# Design review: a minibinder against a DUF1987 domain-containing protein

The target was a DUF1987 domain-containing protein from Bacteroidota.

Target sequence: MDNLIISGSNQTPTIKLQRGLIEISGRSIPEDPVAFYRPVMEWLNTYVENLPEFTQINLQFEYINTSSSKALHNILKTLNDKCDESHKMEINWFYEEGDDDMFELGQFFEPYLRIPMKYIQTAE

Starting binder sequence: SRLREEARTLLMQIQRLYFENGEYFTADDVAELQYQIEAYFGGRYEGLADRQRKLKKKIEDRIAQ

Co-folded model of the target and the binder:
């Protein structure tokens, strides 16, 4: 399967999807979140049919609104439902130093996941 | 604080409803949830739990119907 790369804007995140590495970063306030995330979900539905031994998931939001949070939940649950001892995954949730709100937002996703989540503090 | 802890618990419950039952939320309901999230992170807890309980009950009633 081919890599999927979506360049970000002021209102949409940069998305880089490849075998073993899933990255989403930036601001997520798309006008139509279902349409924006649809190609990501289509890629993931194919990806989970033949998982590698390890998938790294890197999430670094400057901002994410409520409808985008639902889309992120769907993305993470799709991966979570297919991970196992032979197909392991790990989530890095990046947050800036002093951004306790972003740190706590990441914690809202943890109860739904078997995939371990690491919180990685960045400067500024 | 006890107000923050209560608001956090209710917010997590409503977030779960939204994640699992988003089709029962109108656009106005999503805007209300967004407001509640902003109030929570902005430290504005007075009266927040009452708003949260109203939204939660509205959605739960729709699901039950």
């Amino acid at each position: 399967m081919d890599n999927l790369i979506i360049s970000g804007s002021n209102q949409t995140p940069t998305i880089k999807l490849q075998r073993g590495l899933i990255e989403i970063s930036g601001r997520s306030i798309p006008e139509d979140p279902v349409a924006f995330y649809r190609p990501v979900m289509e890629w993931l539905n194919t990806y989970v049919e033949n998982l590698p031994e390890f998938t790294q998931i890197n999430l670094q939001f400057e901002y994410i609104n409520t409808s985008s949070s639902k889309a992120l939940h769907n993305i993470l649950k799709t991966l979570n439902d297919k991970c196992d001892e032979s197909h392991k995954m790990e989530i890095n949730w990046f947050y800036e130093e002093g951004d306790d709100d972003m740190f706590e937002l990441g914690q809202f996703f943890e109860p739904y996941l078997r995939i371990p989540m690491k919180y990685i503090q960045t400067a500024e | 604080s006890r107000l923050r802890e209560e608001a956090r618990t209710l917010l997590m419950q409503i977030q779960r409803l939204y994640f699992e039952n988003g089709e029962y939320f109108t656009a106005d309901d999503v805007a209300e949830l967004q407001y509640q999230i902003e109030a929570y992170f902005g430290g504005r807890y007075e009266g927040l739990a009452d708003r949260q309980r109203k939204l939660k009950k509205k959605i739960e009633d729709r699901i039950a119907q």

All structures and binding effects here were computed, and only experiments could confirm them.

## The surfaces around target Phe108 and Thr66

The first mutant changed leucine 11 to tyrosine in binder helix 1, where the leucine rested against target Phe108. Compared with the starting design, its predicted binding was judged far worse. No reliable bound arrangement emerged, and leucine stayed. The larger, more polar ring may not have fitted the available space.

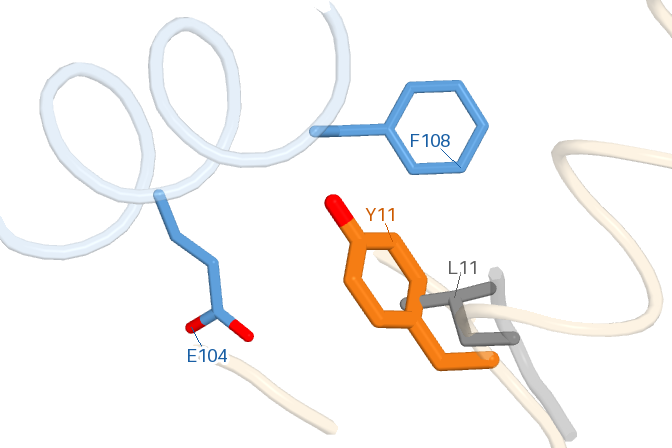
Leucine 11 to tyrosine beside target Glu104 and Phe108, with the old side chain gray, the new one orange and target residues blue. These views use one predicted model apiece and draw its polar contacts as dashes; the discussion ignores those that don't recur across predictions.

Isoleucine 37 to lysine replaced a helix 2 side chain that lay against target Thr66. Modelled binding surpassed that of the starting design, and this mutant became the running best. The lysine only grazed target Asn65, Thr66, Ser69 and Leu105, so contacts alone did not explain the gain. A flexible chain ending in an amine may have suited this partly polar patch.

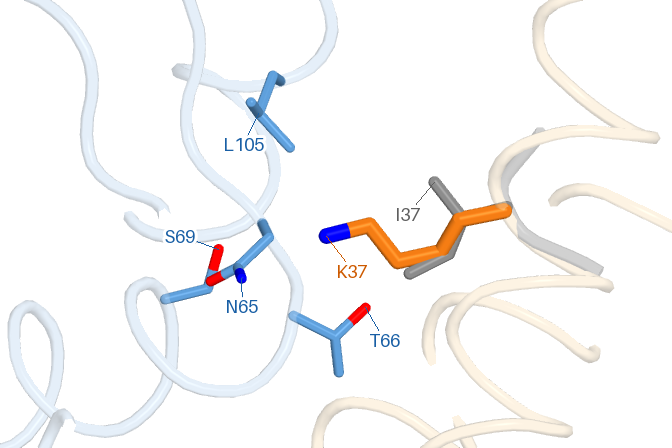
Isoleucine 37 to lysine, with target Asn65, Thr66, Ser69 and Leu105.

Glutamine 34 to serine shortened a helix 2 residue that hydrogen-bonded to target Tyr63 and to both the side chain and backbone of target Thr66. Predicted binding strength shrank sharply, and the change was dropped. Serine kept only a hydrogen bond to Thr66, probably lacking the reach to bridge these partners.

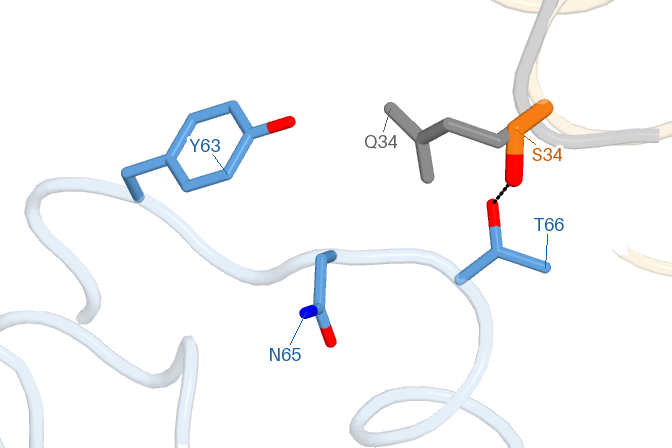
Glutamine 34 to serine, with target Tyr63, Asn65 and Thr66.

One mutant combined tyrosine 18 to leucine in helix 1 with glutamate 38 to proline and tyrosine 40 to glutamine in helix 2. Binder Tyr18 had covered target Thr66, Ser67 and Lys70, binder Glu38 had brushed target Tyr63, and binder Tyr40 had hydrogen-bonded to target Glu104. Interaction was predicted to be strongly disfavoured. The mutant could not be placed with confidence and was discarded. Proline may have distorted the helix, but losing either tyrosine could also have contributed.

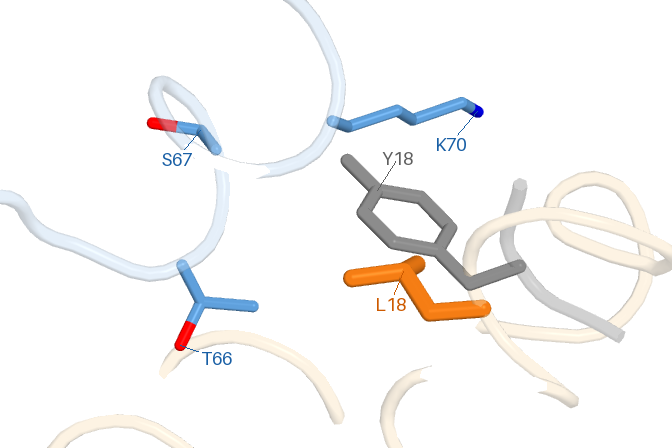
Tyrosine 18 to leucine, with target Thr66, Ser67 and Lys70.

## Outlying binder positions and the loop at target Tyr63

Glutamate 5 to alanine altered a helix 1 position with no consistent target contact. By computation, affinity was essentially unaltered, and the change was not kept. Alanine did not engage the target either, which probably explained the indifference.

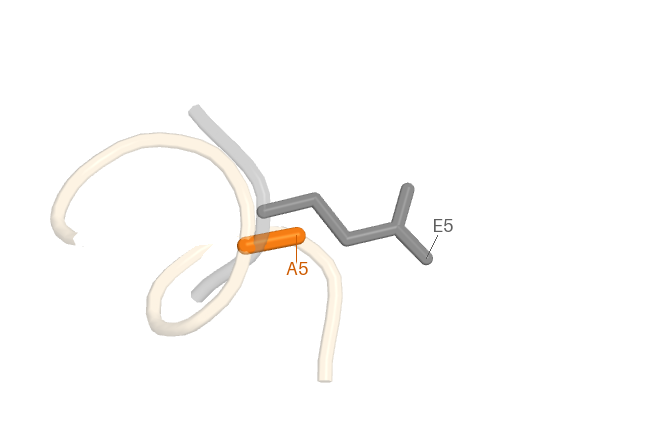
Glutamate 5 to alanine, with no target residue near enough to draw.

Glutamine 34 to glutamate put a charge on the binder residue bridging target Tyr63 and Thr66. Against the running best, predicted binding was judged roughly equivalent, so glutamine remained. Glutamate reproduced the hydrogen bonds and packing, suggesting that length and an accepting oxygen mattered more than charge.

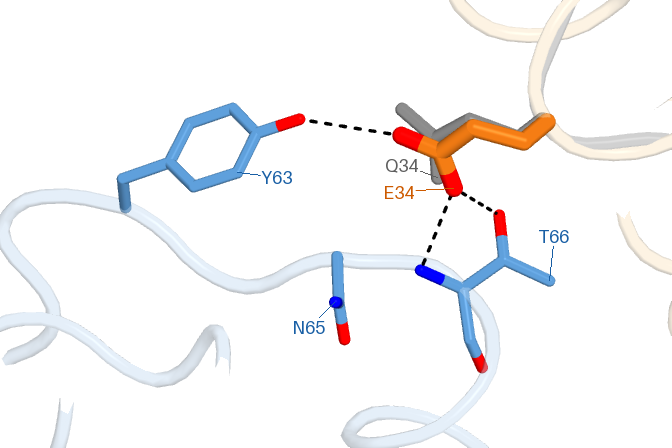
Glutamine 34 to glutamate, with target Tyr63, Asn65 and Thr66.

Lysine 54 to alanine removed a helix 3 charge that made no lasting contact with the target. Modelled binding resembled that of the running best, which was retained. Alanine likewise found no partner, consistent with a position outside the interface.

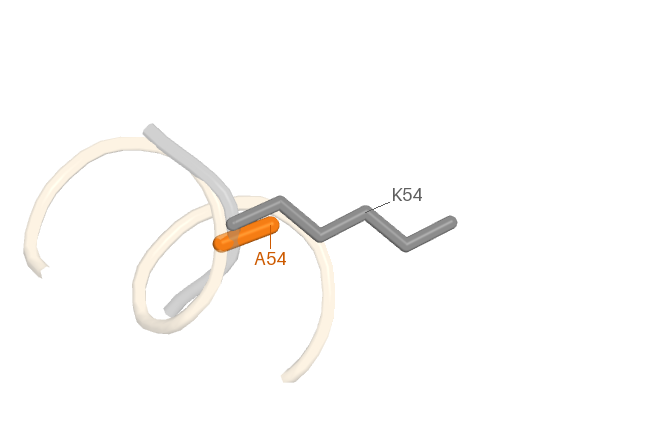
Lysine 54 to alanine, with no target residue within drawing distance.

The next mutant joined glutamine 34 to glutamate with glutamate 38 to asparagine and alanine 64 to serine. Binder Gln34 had bonded to target Tyr63 and Thr66, Glu38 had skimmed that same tyrosine, and Ala64 in helix 3 had no steady partner. Predicted binding strength grew, and all three changes entered the running best. Binder Glu34 preserved the hydrogen bonds and added packing against target Asn65, while Asn38 stayed marginal and Ser64 unengaged. Removing the negative charge at position 38 may have made one at neighbouring position 34 more welcome, although no single change could be credited.

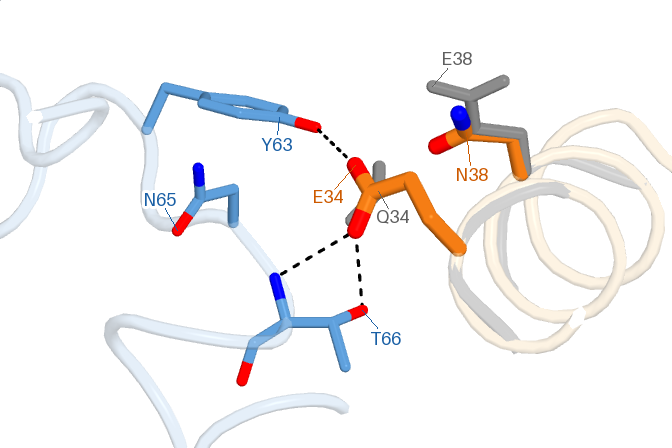
Glutamine 34 to glutamate and glutamate 38 to asparagine, with target Tyr63, Asn65 and Thr66.

## The target surface from Asp101 to Tyr112

Phenylalanine 41 to threonine removed a helix 2 ring seated against target Asp101, Glu104, Leu105 and Phe108. Interaction was disfavoured in the prediction, and phenylalanine stayed. Threonine reached only Asp101. Binder Arg8 also lost its bond to target Gln107, binder Leu11 left target Phe108, and binder Phe19 traded target Tyr112 for Phe108. The ring therefore seemed to help position helix 1 as well as cover the target helix.

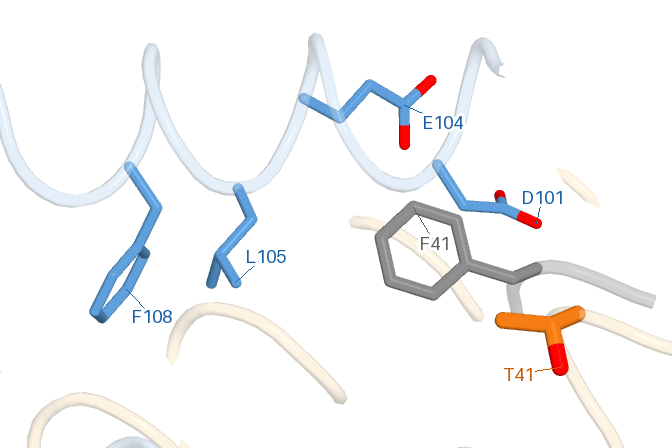
Phenylalanine 41 to threonine, with target Asp101, Glu104, Leu105 and Phe108.

Arginine 16 to glutamine neutralised a helix 1 residue that leaned on target Tyr112. Computed affinity hardly moved, and arginine was retained. Glutamine lay against the same ring, so this contact apparently did not need a positive charge.

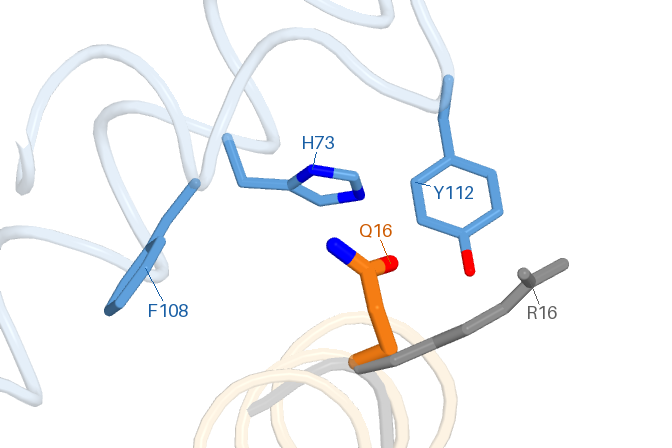
Arginine 16 to glutamine, with target His73, Phe108 and Tyr112.

Arginine 8 to serine shortened a helix 1 residue that formed a salt bridge with target Glu104, hydrogen-bonded to target Gln107 and lay along target Phe108. Its predicted binding was judged worse than that of the running best, which stood. Serine scarcely reached Glu104. Binder Glu20 gained a hydrogen bond to target Tyr112, but binder Tyr18 and Phe41 lost contact with target Ser67 and Phe108, respectively. The new bond apparently could not make up for the losses.

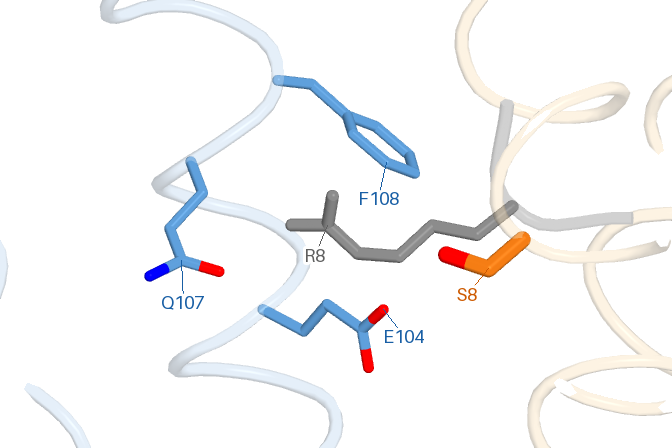
Arginine 8 to serine, with target Glu104, Gln107 and Phe108.

## Binder helix 2 opposite target Ile64 and Thr66

Lysine 37 to serine changed a binder residue that, in the running best, now hydrogen-bonded to the backbone of target Ile64. Modelled binding trailed that of the running best, and lysine was kept. Serine only brushed target Thr66, and binder Tyr18 slipped off target Ser67. Lysine's length probably let its amine reach a backbone carbonyl that serine could not.

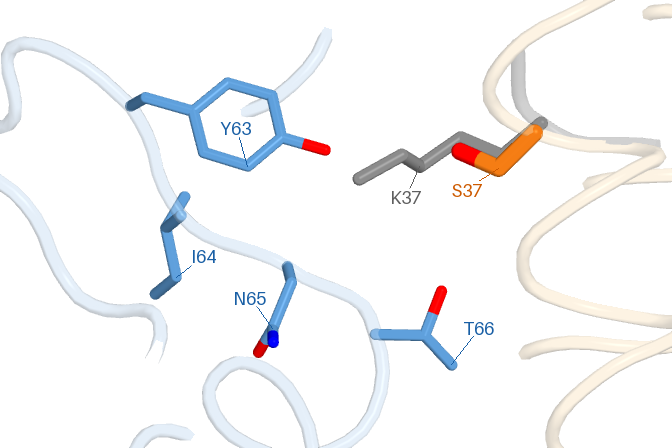
Lysine 37 to serine, with target Tyr63, Ile64, Asn65 and Thr66.

Valine 30 to arginine enlarged a helix 2 residue in glancing contact with target Thr66. Predicted binding strength fell steeply, so valine remained. Arginine found no stable partner, while binder Glu34 lost its packing against Thr66 and binder Tyr18 lost target Ser67. The bulky, charged group may have disturbed the fit of its neighbours, even though valine itself touched little.

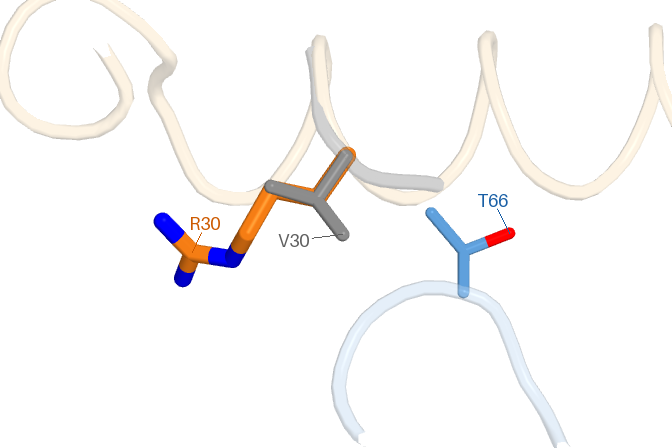
Valine 30 to arginine, with target Thr66.

Glutamate 34 to alanine trimmed the binder side chain that bonded to target Tyr63 and Thr66 and pressed against target Asn65. Interaction was predicted to be heavily disfavoured. No dependable complex was obtained, and the change was rejected. Alanine's side chain cannot form hydrogen bonds, which suggested that this polar network helped anchor the binder.

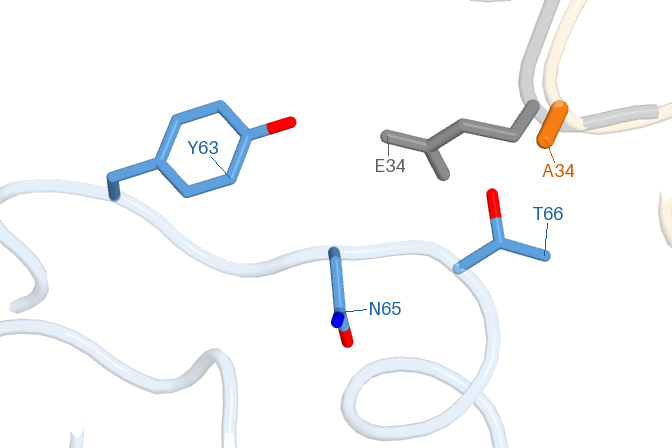
Glutamate 34 to alanine, with target Tyr63, Asn65 and Thr66.

## Between target Glu104, Phe108 and Thr66

Arginine 8 to phenylalanine, leucine 11 to valine and phenylalanine 19 to histidine were made together in helix 1. The arginine had engaged target Glu104, Gln107 and Phe108, the leucine had touched Phe108, and the phenylalanine had nestled among target Ser69, Lys70, His73, Phe109 and Tyr112. Computed affinity was much lower, and the set was discarded. The binder sat differently, with its Phe8 against target Thr66, Ser69 and Lys70, its His19 bonded to target Glu104, and its Val11 on Phe108. The new ring may have taken over part of the old ring's site, but the individual effects could not be separated.

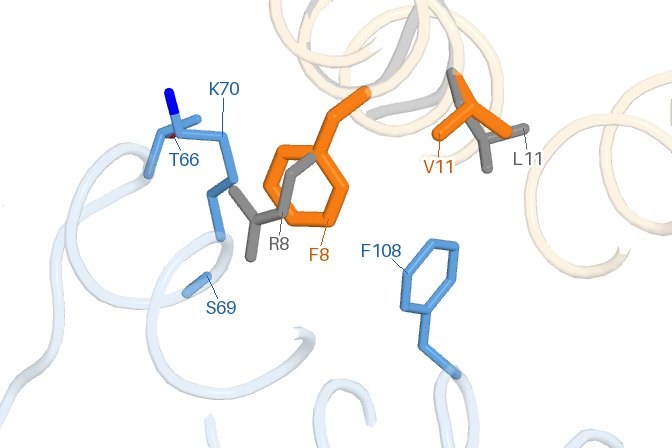
Arginine 8 to phenylalanine and leucine 11 to valine, with the old binder overlaid on the new arrangement beside target Thr66, Ser69, Lys70 and Phe108.

Arginine 8 to alanine, made alone, cut back the binder side chain linking target Glu104, Gln107 and Phe108. Set against the running best, predicted binding was judged worse, and arginine stayed. Alanine had no persistent contact, although binder Val30 settled against target Thr66. As with serine, losing the salt bridge and hydrogen bond was the likely cost.

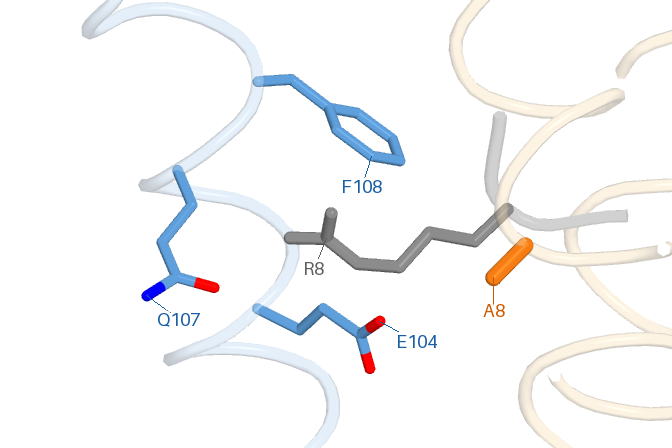
Arginine 8 to alanine, with target Glu104, Gln107 and Phe108.

Another helix 1 mutant combined arginine 8 to lysine, methionine 12 to proline and glutamine 13 to glutamate. The arginine had held target Glu104, Gln107 and Phe108, the methionine had rested on Phe108, and the glutamine had no regular partner. Modelled binding fell far behind that of the running best, and none of the changes was kept. Lysine barely met Glu104 despite its charge, proline still touched Phe108, and glutamate stayed unengaged. Binder Tyr18 lost target Ser67, and binder Phe41 lost Phe108. Helix strain from proline plausibly compounded the missing salt bridge.

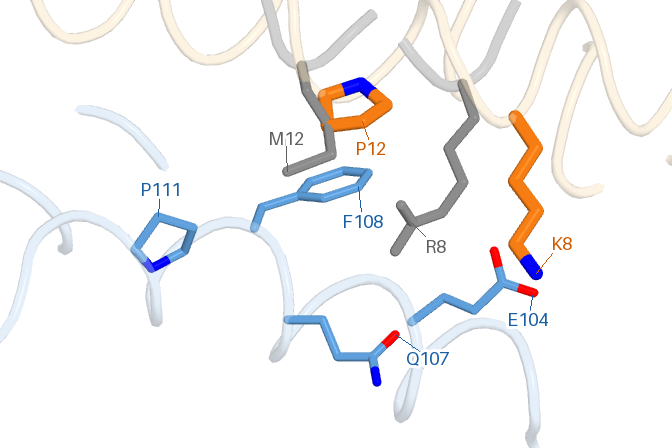
Arginine 8 to lysine and methionine 12 to proline, with target Glu104, Gln107, Phe108 and Pro111.

Glutamine 15 to phenylalanine replaced a helix 1 amide lying against target Phe108. Predicted binding strength grew, and this mutant became the running best. The ring touched both target Thr66 and Phe108, although binder Phe41 lost contact with the latter. It probably buried more nonpolar surface by spanning the two target helices.

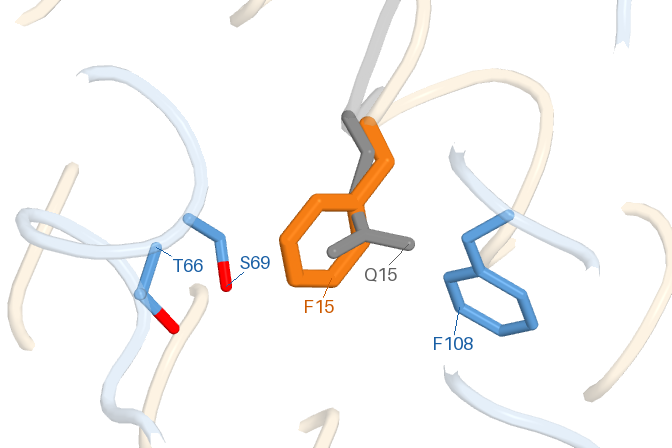
Glutamine 15 to phenylalanine, with target Thr66, Ser69 and Phe108.

Glutamate 34 to methionine put a nonpolar chain where the binder hydrogen-bonded to target Tyr63 and Thr66 and touched target Asn65. Interaction was strongly disfavoured in the prediction, and glutamate was retained. Methionine lay against Thr66 without hydrogen bonds, binder Phe15 lost Thr66, and binder Phe19 lost its backbone hydrogen bond to target Lys70. Length without an accepting oxygen appeared insufficient.

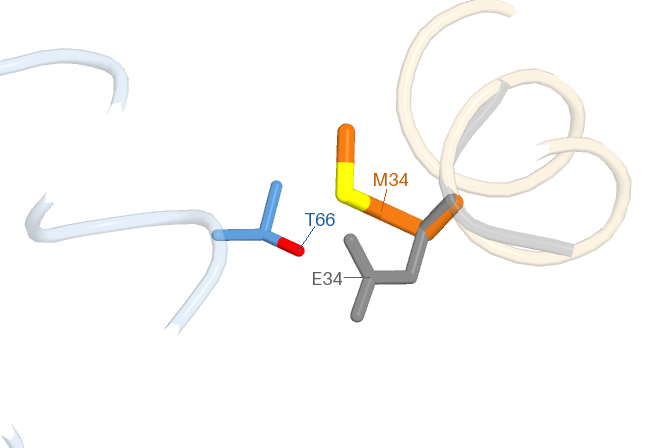
Glutamate 34 to methionine, with the old binder overlaid on the new arrangement beside target Thr66.

## The interface as a whole

The best design overall carried glutamine 15 to phenylalanine, glutamine 34 to glutamate, isoleucine 37 to lysine, glutamate 38 to asparagine and alanine 64 to serine. Its predicted binding was far better than that of the start, and its interface was modelled with confidence.

Final binder sequence: SRLREEARTLLMQIFRLYFENGEYFTADDVAELEYQKNAYFGGRYEGLADRQRKLKKKIEDRISQ

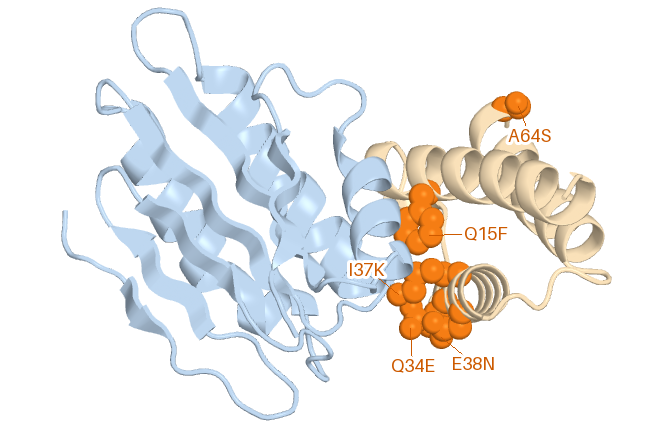
The final complex, with the target pale blue, the binder pale orange and side chains that differ from the start as orange spheres.

Along target Tyr63 to Thr66, the predictions favoured long polar side chains. Binder position 34 needed glutamate or glutamine, with serine, alanine and methionine all faring far worse. Position 37 preferred lysine, which in the final model bonded to target Tyr63 and the Ile64 backbone. At target Glu104 and Gln107, they favoured binder Arg8, with binder Arg4 and Tyr40 also engaging Glu104, though neither was tested alone.

Around target Phe108 and its helix, the predictions favoured fitted hydrophobic groups: leucine at binder position 11 and phenylalanine at 15 and 41. Binder Met12 also touched Phe108, and binder Tyr18 and Phe19 covered the helix bearing target Lys70, but these were changed only in combinations. Binder positions 5, 16 and 54 tolerated the changes tried. The predictions argued against short side chains at binder positions 8, 34, 37 and 41, tyrosine at 11, arginine at 30 and, less certainly, proline within either contacting helix.